# Sequence edits in a 64-residue minibinder against a neuronal acetylcholine receptor alpha-3 subunit

The most distinctive residue of this site is a phenylalanine in the middle of a target strand, ringed by valines, isoleucines and a second phenylalanine. The target is the neuronal acetylcholine receptor subunit alpha-3 isoform X2 from Ostreidae, a member of a family of acetylcholine-gated ion channels. All structures and binding effects described here were computed; none was measured.

Target sequence: MAAVSTVLAVCLFGGVNSQTPVQVKSLVDNLLSNYDKRIRPVEDQTLPVILDVSFSLISIIGVDEVNEKLETSGYLTIQWTDSLLRWDPASNNGISTIFLPQNDIWKPDIVLGNGFKKFEEFGGSFYNVEVQSFGDVFWKPFQVFETQCSIDTTYFPYENIVCEIVFVVWSYTVFEVEIFKSANGINLNEYTESGVWEITRTDVKVSKESFESKMTEKR

Starting binder sequence: EDDDDDDDDTPENRRRRRRRRNSRSVFKISLYMFKLPPGMTDEEREALARFFDAIYERRAEEER

Folding the sequences together gives this model.
Amino acid sequence: MAAVSTVLAVCLFGGVNSQTPVQVKSLVDNLLSNYDKRIRPVEDQTLPVILDVSFSLISIIGVDEVNEKLETSGYLTIQWTDSLLRWDPASNNGISTIFLPQNDIWKPDIVLGNGFKKFEEFGGSFYNVEVQSFGDVFWKPFQVFETQCSIDTTYFPYENIVCEIVFVVWSYTVFEVEIFKSANGINLNEYTESGVWEITRTDVKVSKESFESKMTEKR
Amino acid sequence: EDDDDDDDDTPENRRRRRRRRNSRSVFKISLYMFKLPPGMTDEEREALARFFDAIYERRAEEER
């Protein structure tokens, strides 16, 4: 009787309060106590952080034909492993996933390379990243993108465009941070059709580009 | 330690090493689109989409 009652009480406690705010706070405090977000999160600092990147298009907001500007809304999904943000769920009340403000941890400085405006941080100071217990980080910065593209009137009255949205890891070379694509095209699962523009195809390419040779020409 | 460095120190190798050292990862999306004329049926939209897709494919071949 006592042994059965003890087992039932333990099971009921575990089921009701297995993951509390205090327990999550303790985990986060422990992870971040010696964490330095200025340091690339790889055990061997001679190796690059590997980013798996994809893009989800939400809408085509508009095309400004006079200024040759495409305005889109969407988000990147950027995944990397942070070796300093690992924990054992069995030792942490079964907690397998946490969410942190994006500015609490290291993240790559990815920027819009063909935009109309100066480089700005994607997302926002209160956007969260998802961190899984094996150290996988998922960052989904949502943006409105304003990019240059030309409209082709060769087939008037039919107008067509091929527009690029270009993202660059700015401060790091490929030796510090390297992009791999997750898919050959973009994700259209959440896309709301424009009614004005029809998408016929999408393409995704990853490349390595040198910018210094152009800068050194203008001595 | 210096013996472990690239001992093939020609101007071309120095330029190649600098270019690799300064290379950045770029993730590029291309969107191929056409403007929808008013009043199209679904069949007409699909036919026009195939027409422009063939044009985009031809442009891709010419760039190679």

The phenylalanine is target F167. In the starting model, one binder strand (positions 24 to 35) lay between two target strands, pairing with residues 159 to 169 on one side and 198 to 209 on the other. Binder F27 sat against F167, V53 and I179, while binder helix 2 covered target Y155 and Y158. Charged target residues, among them E159, E164, E198, R201 and D203, lined the same groove. Edits were made in sets, each on the best design so far, called the reference.

## 1. Edits at positions 25, 29, 30 and 37

The edits were S to P at position 25, I to P at position 29 and S to K at position 30, all in the binder strand, and P to L at position 37 in the loop after it. S25 paired with target V169 and touched E178 and I179. I29 lay against F55, I165, F167 and I186. S30 made only backbone pairing with D203, and P37 rested on Y158.

The variant with these four edits showed improved predicted binding to the target, and all four were carried forward. P25 now covered V169, T173, V174, V177 and I179, and K30 reached V162, E164 and D203. P29 and L37 kept the contacts of the residues they replaced. A likely reason is the positive charge of K30 beside two acidic target residues, although the set does not isolate any one edit.

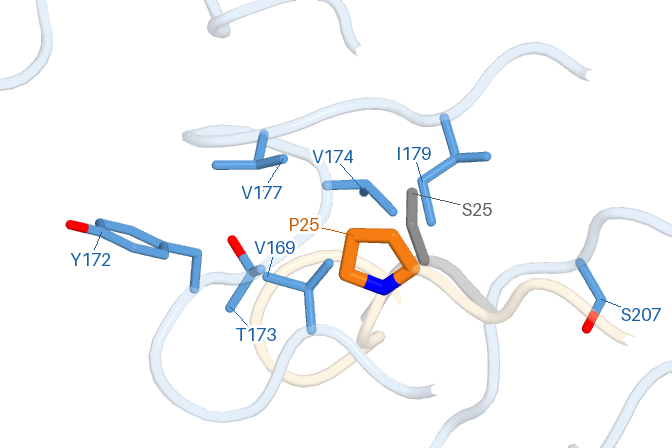
S to P at position 25, with the old side chain in gray, the new one in orange and target residues V169, Y172, T173, V174, V177, I179 and S207 in blue. These views use one predicted model apiece and draw its polar contacts as dashes; the text counts only contacts that most of the models share.

## 2. Edits at positions 36 and 57

The edits were L to A at position 36, in the loop after the strand, and E to P at position 57, in helix 2. L36 paired with target V196 and lay against V196 and E198; E57 formed a salt bridge with R201.

The doubly edited variant is thought to leave this binder less able to bind the target, so the reference stayed as it was. A36 kept the backbone pairing but lost the side-chain contacts, and P57 had only marginal contact with R201. The loss of apolar bulk at one position and of a negative charge at the other probably both mattered, in unknown proportion.

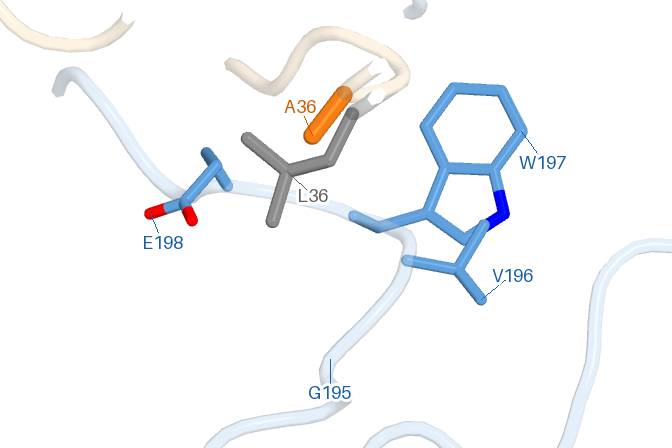
L to A at position 36, with target residues G195, V196, W197 and E198.

## 3. Edits at positions 7 and 56

The edits were D to N at position 7, in a loop with no steady target contact, and Y to H at position 56, in helix 2. Y56 hydrogen-bonded to target N160 and lay against V162 and R201.

This pair of edits, one of them within the binding region of the binder, is predicted to favor binding to the target, and both were carried forward. H56 kept the hydrogen bond to N160 and added one to T200, giving up its contacts with V162 and R201. Nearby, binder Y32 gained a hydrogen bond to D203. A smaller, more polar ring plausibly suits N160 and T200, but the contacts say nothing about any share due to N7.

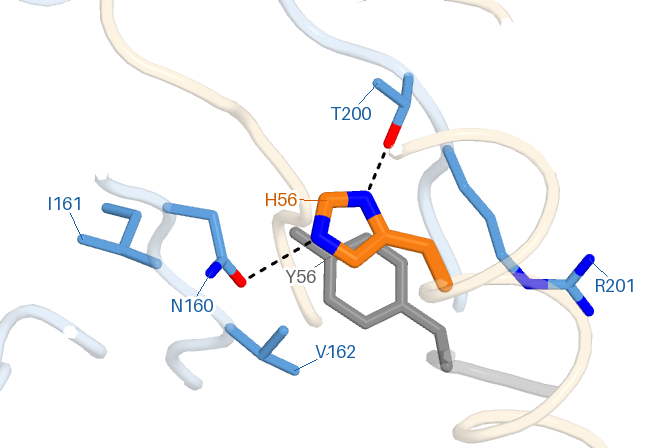
Y to H at position 56, with target residues N160, I161, V162, T200 and R201.

## 4. Edits at positions 25 and 29

The edits, both in the binder strand, were P to A at position 25 and P to I at position 29. P25 covered target V169, T173, V174, V177 and I179; P29 lay against F55, I165, F167 and I186.

The interface with the target after these edits is predicted to be plausibly less stable, and neither was kept. A25 held its pairing with V169 but otherwise met only E178 and I179, while I29 reproduced the contacts of P29. The smaller alanine probably covers less apolar surface; the contacts do not show whether position 29 contributed.

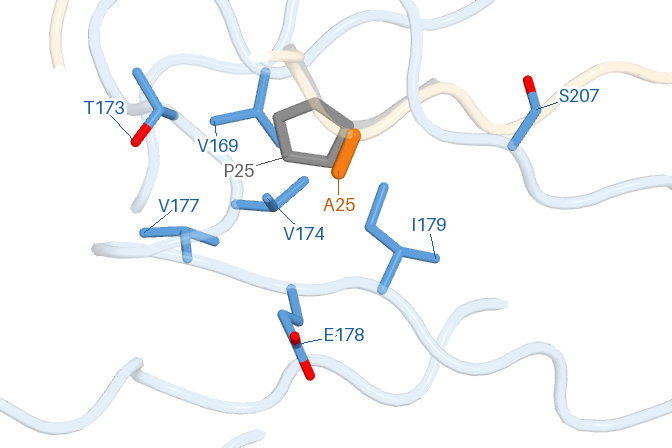
P to A at position 25, with target residues V169, T173, V174, V177, E178, I179 and S207.

## 5. Edits at positions 32 and 59

The edits were Y to A at position 32, in the strand, and R to K at position 59, in helix 2. Y32 lay against target V162, R201 and D203, hydrogen-bonded to D203, and paired through its backbone with T200 and R201. R59 rested on V162.

The variant showed reduced predicted binding to the target, and the reference was retained. A32 kept the backbone pairing but touched only R201 with its side chain, and K59 hardly met V162. Alanine has neither an aromatic ring nor a polar group to replace what tyrosine offered, which may explain much of the loss.

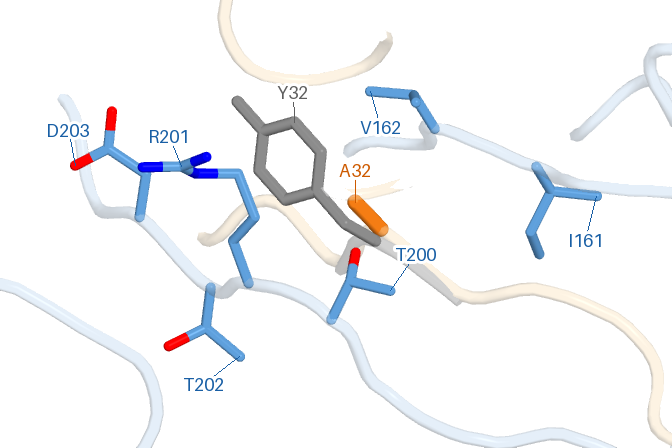
Y to A at position 32, with target residues I161, V162, T200, R201, T202 and D203.

## 6. Edits at positions 21, 32, 35 and 53

The edits were R to L at position 21 in helix 1, Y to W at position 32 and K to Y at position 35 in the strand, and D to M at position 53 in helix 2. R21 touched target F175, and its backbone hydrogen-bonded to T173. Y32 held the contacts described above. K35 formed a salt bridge with E159 and lay against V196 and W197. D53 sat only loosely near T200.

This variant is thought to leave the binder far less able to bind the target, by prediction, and the reference was unchanged. The model gave no reliable bound arrangement, so no new contacts can be described. Losing the positive charge of K35 opposite E159 is one plausible cause among four edits.

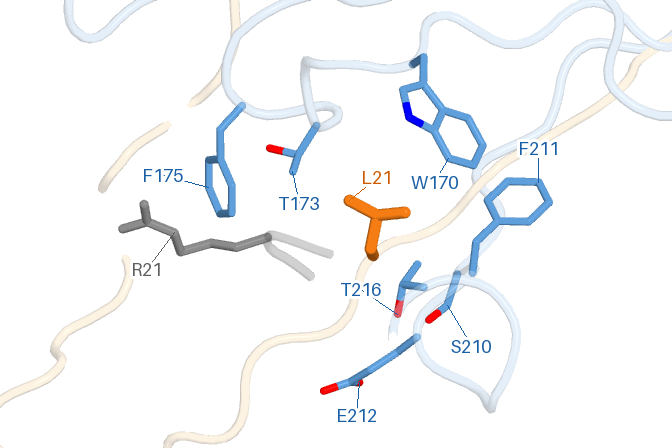
R to L at position 21, with the variant laid onto the earlier design's pose and target residues W170, T173, F175, S210, F211, E212 and T216.

## 7. Edits at positions 31 and 32

The edits were L to K at position 31 and Y to N at position 32, neighbors in the binder strand. L31 lay against target I60, I186 and I199 and paired with C163. Y32 faced V162, R201 and D203.

This pair of edits within the binding region is predicted to strongly disfavor binding to the target, and neither was adopted. The binder could not be placed dependably on the target. A lysine charge among three isoleucines is a likely cost, though the loss of Y32 may have added to it.

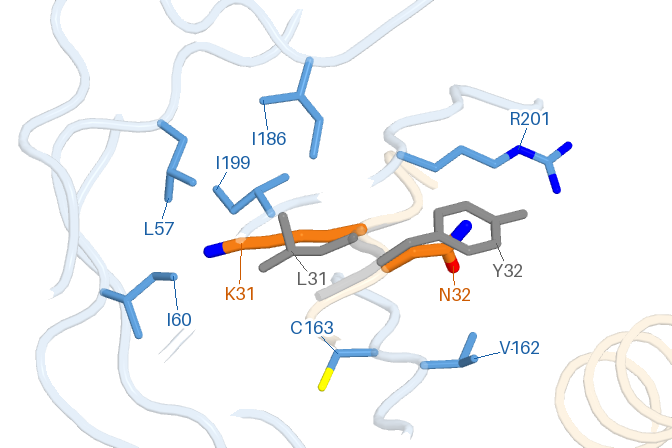
L to K at position 31 and Y to N at position 32, with target residues L57, I60, V162, C163, I186, I199 and R201.

## 8. Edits at positions 35 and 45

The edits were K to M at position 35, at the end of the strand, and R to E at position 45, in helix 2. K35 formed a salt bridge with target E159, and R45 formed one with E198.

The interface with the target after these edits is predicted to be plausibly far less stable, and the reference stood. The binder moved on the target: M35 now lay against L70 and I186 and paired with C163, the former partner of L31. E45 was left only near R201. Both edits removed a positive charge facing an acidic residue, which may have loosened the original placement.

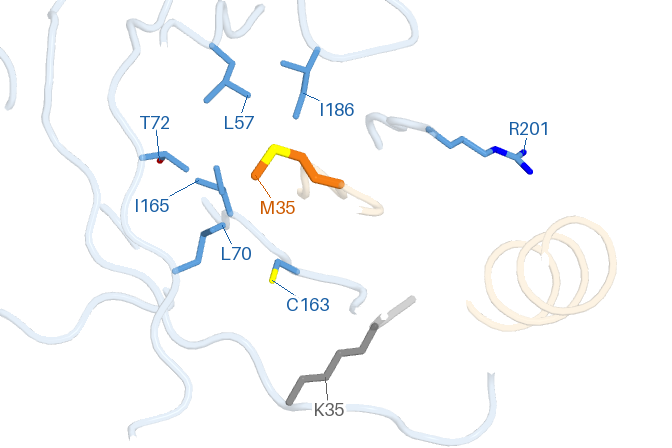
K to M at position 35, with the old binder laid onto the new pose and target residues L57, L70, T72, C163, I165, I186 and R201.

## 9. Edits at positions 25 and 27

The edits, both in the strand, were P to A at position 25 and F to R at position 27. P25 covered the apolar patch around target V174 and I179. F27 lay against V53, S54, F55, L76, F167, I179 and V204 and paired with F167.

The variant showed strongly reduced predicted binding to the target, and the edits were dropped. No trustworthy bound arrangement emerged. Arginine is a poor match for so apolar a pocket, which may account for much of the loss, although A25 was present too.

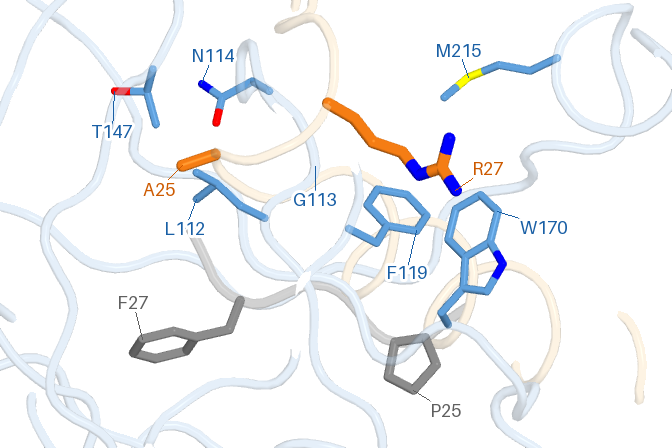
F to R at position 27 and P to A at position 25, with the variant laid onto the earlier design's pose and target residues L112, G113, N114, F119, T147, W170 and M215.

## 10. Edits at positions 45 and 51

The edits, both in helix 2, were R to K at position 45 and F to H at position 51. R45 formed a salt bridge with target E198, and F51 lay against Y155.

The variant is thought to leave this binder less able to bind the target, again by prediction, and the reference held. K45 made no steady contact despite keeping its charge, and H51 only grazed Y155. Binder Y32 also lost its contacts with D203. Histidine is more polar than phenylalanine and may suit Y155 less well, but the two edits cannot be separated.

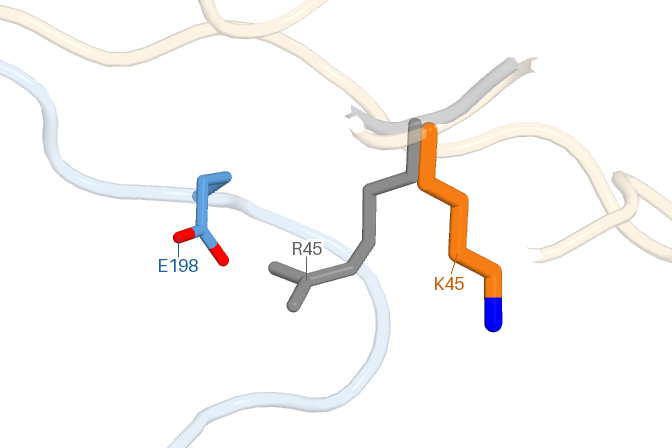
R to K at position 45, with target residue E198.

## 11. Edits at positions 20, 21, 27 and 32

The edits were R to Y at position 20 and R to W at position 21, in helix 1, and F to V at position 27 and Y to Q at position 32, in the strand. R20 had no steady contact, R21 touched target F175, F27 filled the pocket around F167, and Y32 met V162, R201 and D203.

This set of edits within the binding region is predicted to disfavor binding to the target, and none was kept. Y20 gained a hydrogen bond to K208, and W21 matched the contacts of R21. V27 lost S54, F55, L76 and V204 while gaining V206, and Q32 lost D203. The smaller valine probably fills the pocket less well.

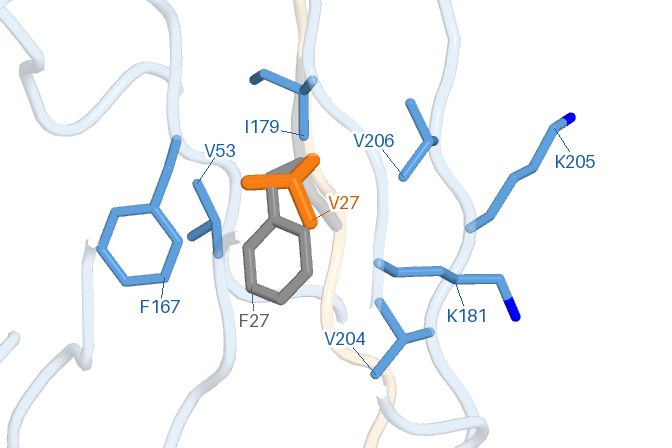
F to V at position 27, with target residues V53, F167, I179, K181, V204, K205 and V206.

## 12. Edits at positions 27, 36, 52 and 59

The edits were F to I at position 27 in the strand, L to F at position 36 in the following loop, and F to K at position 52 and R to T at position 59 in helix 2. F27 sat in the F167 pocket, L36 touched target V196 and E198, F52 covered Y155, Y158 and N160, and R59 rested on V162.

The interface with the target after these edits is predicted to be plausibly far less stable, and the reference remained in place. I27 no longer met F55 or L76, F36 lost V196, and T59 hardly reached V162. K52 formed a salt bridge with E198 but left both tyrosines, so the new charge probably did not repay the lost aromatic cover.

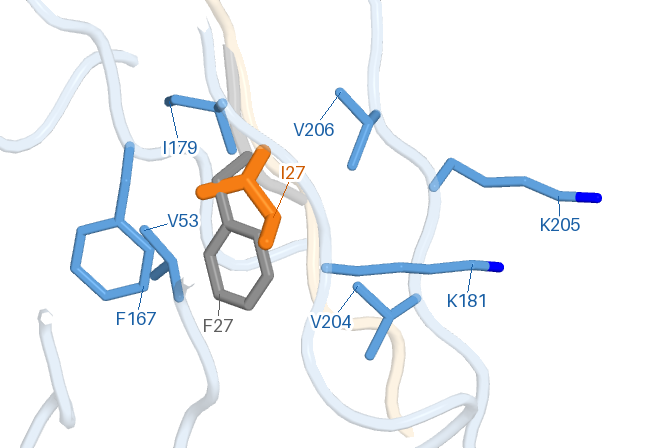
F to I at position 27, with target residues V53, F167, I179, K181, V204, K205 and V206.

## 13. Edits at positions 24, 30, 51 and 63

The edits were R to G at position 24 and K to Y at position 30, in the strand, and F to T at position 51 and E to D at position 63, in helix 2. R24 lay against target V168, W170 and F211, hydrogen-bonded to the backbone of W170 and paired with E209. K30 touched V162, E164 and D203, F51 met Y155, and E63 sat loosely near K205.

The variant showed reduced predicted binding to the target, and the reference was not replaced. G24 lost nearly everything R24 had held, and T51 made no steady contact. Y30 hydrogen-bonded to E164, and the backbone of D63 to K205. Glycine has no side chain to cover W170 and F211, a likely part of the loss.

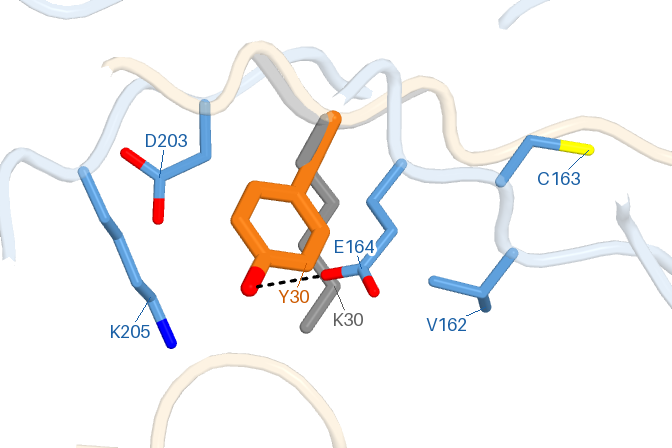
K to Y at position 30, with target residues V162, C163, E164, D203 and K205.

## 14. Edits at positions 24, 27, 29 and 34

The edits, all in the strand, were R to W at position 24, F to I at position 27, P to M at position 29 and F to L at position 34. R24, F27 and P29 held the contacts already described; F34 lay against target N160, E198 and T200 and paired with E198.

The variant is thought to leave this binder far less able to bind the target, as modelled, and no edit was carried forward. W24 lost F211 and its pairing with E209, I27 lost F55 and L76, and L34 kept only its backbone pairing. M29 stayed in its apolar surroundings. The loss of two aromatic rings may be the common thread, but the edits were not isolated.

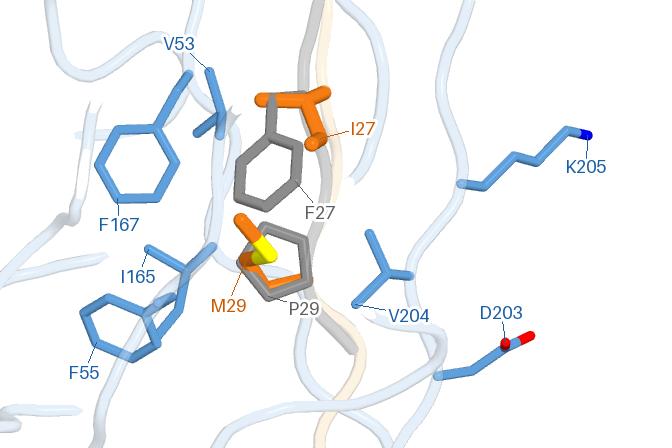
F to I at position 27 and P to M at position 29, with target residues V53, F55, I165, F167, D203, V204 and K205.

## 15. Edits at positions 60 and 64

The edits were A to I at position 60, in helix 2, and R to H at position 64, in the loop at the chain's end. A60 lay against target R201, and R64 sat near the same residue, like charge facing like.

This pair of edits is predicted to disfavor binding to the target, and the reference kept its place. I60 had only slight contact with R201, H64 had none that was steady, and binder Y32 lost D203. The bulkier isoleucine may fit less well beside R201; the contacts do not explain why relieving the charge clash brought no net gain.

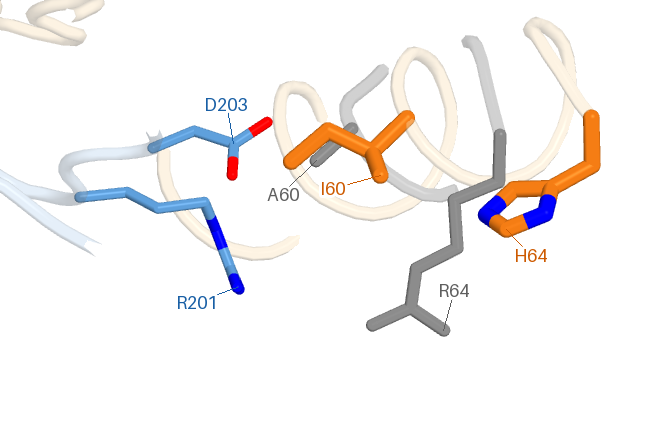
A to I at position 60 and R to H at position 64, with target residues R201 and D203.

## 16. Edits at positions 28 and 30

The edits, both in the strand, were K to R at position 28 and K to N at position 30. K28 formed a salt bridge with target E209 and touched E164 and V166. K30 lay against V162, E164 and D203.

The interface with the target after these edits is predicted to be plausibly less stable, and neither was adopted. R28 formed salt bridges with both E164 and E209. N30 hydrogen-bonded to D203 but lost V162 and E164. Replacing a positive side chain with a neutral one beside acidic residues is the likelier cost.

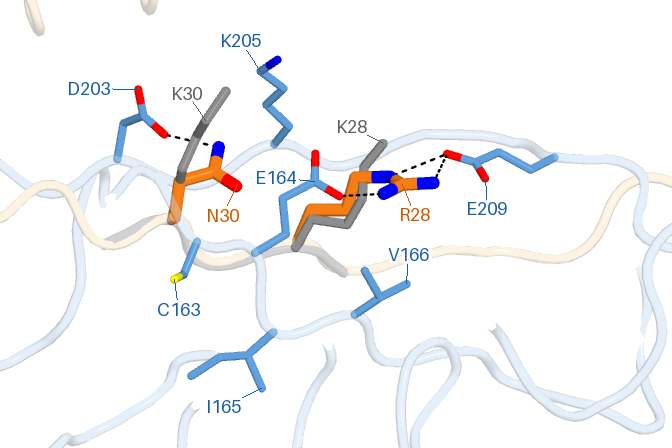
K to R at position 28 and K to N at position 30, with target residues C163, E164, I165, V166, D203, K205 and E209.

## 17. Edits at positions 20 and 28

The edits were R to W at position 20, in helix 1, and K to R at position 28, in the strand. R20 had no steady target contact; K28 formed a salt bridge with E209.

The variant showed essentially unchanged predicted binding to the target, and the reference was left as it was. W20 now lay against V174, F175 and K208, and R28 bridged both E164 and E209. Position 28 kept its positive charge, which fits the neutral result, but the contacts do not explain why the added ones brought no gain.

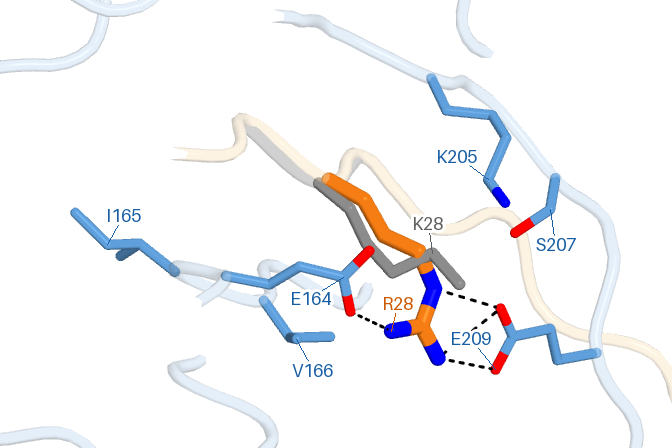
K to R at position 28, with target residues E164, I165, V166, K205, S207 and E209.

## The best design

The best design was the reference set at the third step. It carried P25, P29, K30, L37, N7 and H56, and its predicted binding was far better than that of the starting design.

Best binder sequence: EDDDDDNDDTPENRRRRRRRRNSRPVFKPKLYMFKLLPGMTDEEREALARFFDAIHERRAEEER

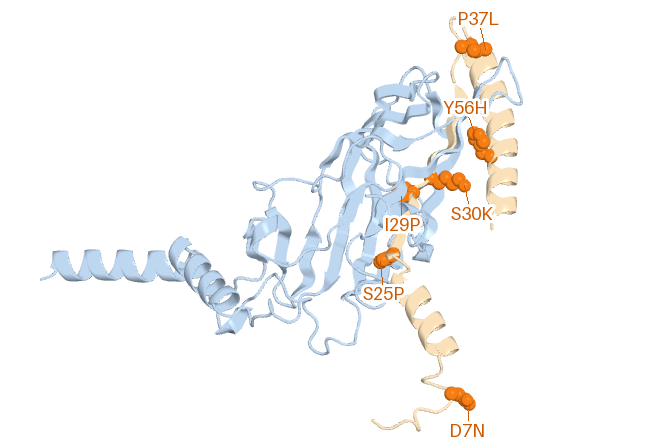
The whole final complex, with the target in pale blue, the binder in pale orange and the side chains that differ from the start as orange spheres.

## What this target wants from a binder

The predictions favor a binder strand that pairs with both target strands and presents different chemistry to each face of the groove. Positions 25, 27, 29 and 31 met the apolar face. Position 27 favored phenylalanine: valine, isoleucine and arginine all appeared in losing sets. Position 31 favored leucine, and lysine there was part of a large loss. Position 25 favored proline over alanine in two sets. Proline at 29 belongs to the best design, but its own contribution is unresolved.

Position 32 favored tyrosine, which combines an aromatic ring with a hydrogen-bonding group near V162, R201 and D203. Alanine, tryptophan, asparagine and glutamine there all came in losing sets.

Acidic target residues favored positive partners: lysine at 30 near E164 and D203, lysine at 35 opposite E159, and arginine at 45 opposite E198. Charge alone may not suffice at 45, where lysine lost contact. Position 28 appeared to accept either lysine or arginine. At position 24, arginine was favored over glycine and tryptophan, though only in mixed sets.

In helix 2, phenylalanine at 51 and 52 suited Y155 and Y158, histidine at 56 suited N160 and T200, and glutamate at 57 suited R201. Leucine at 36 supported the strand's end.

What the predictions advise against is charge in the apolar pocket, small side chains where F27, Y32 or L36 sit, and loss of positive charge opposite the acidic residues. Because the edits were tested in sets, each of these preferences is an inference, not an isolated effect.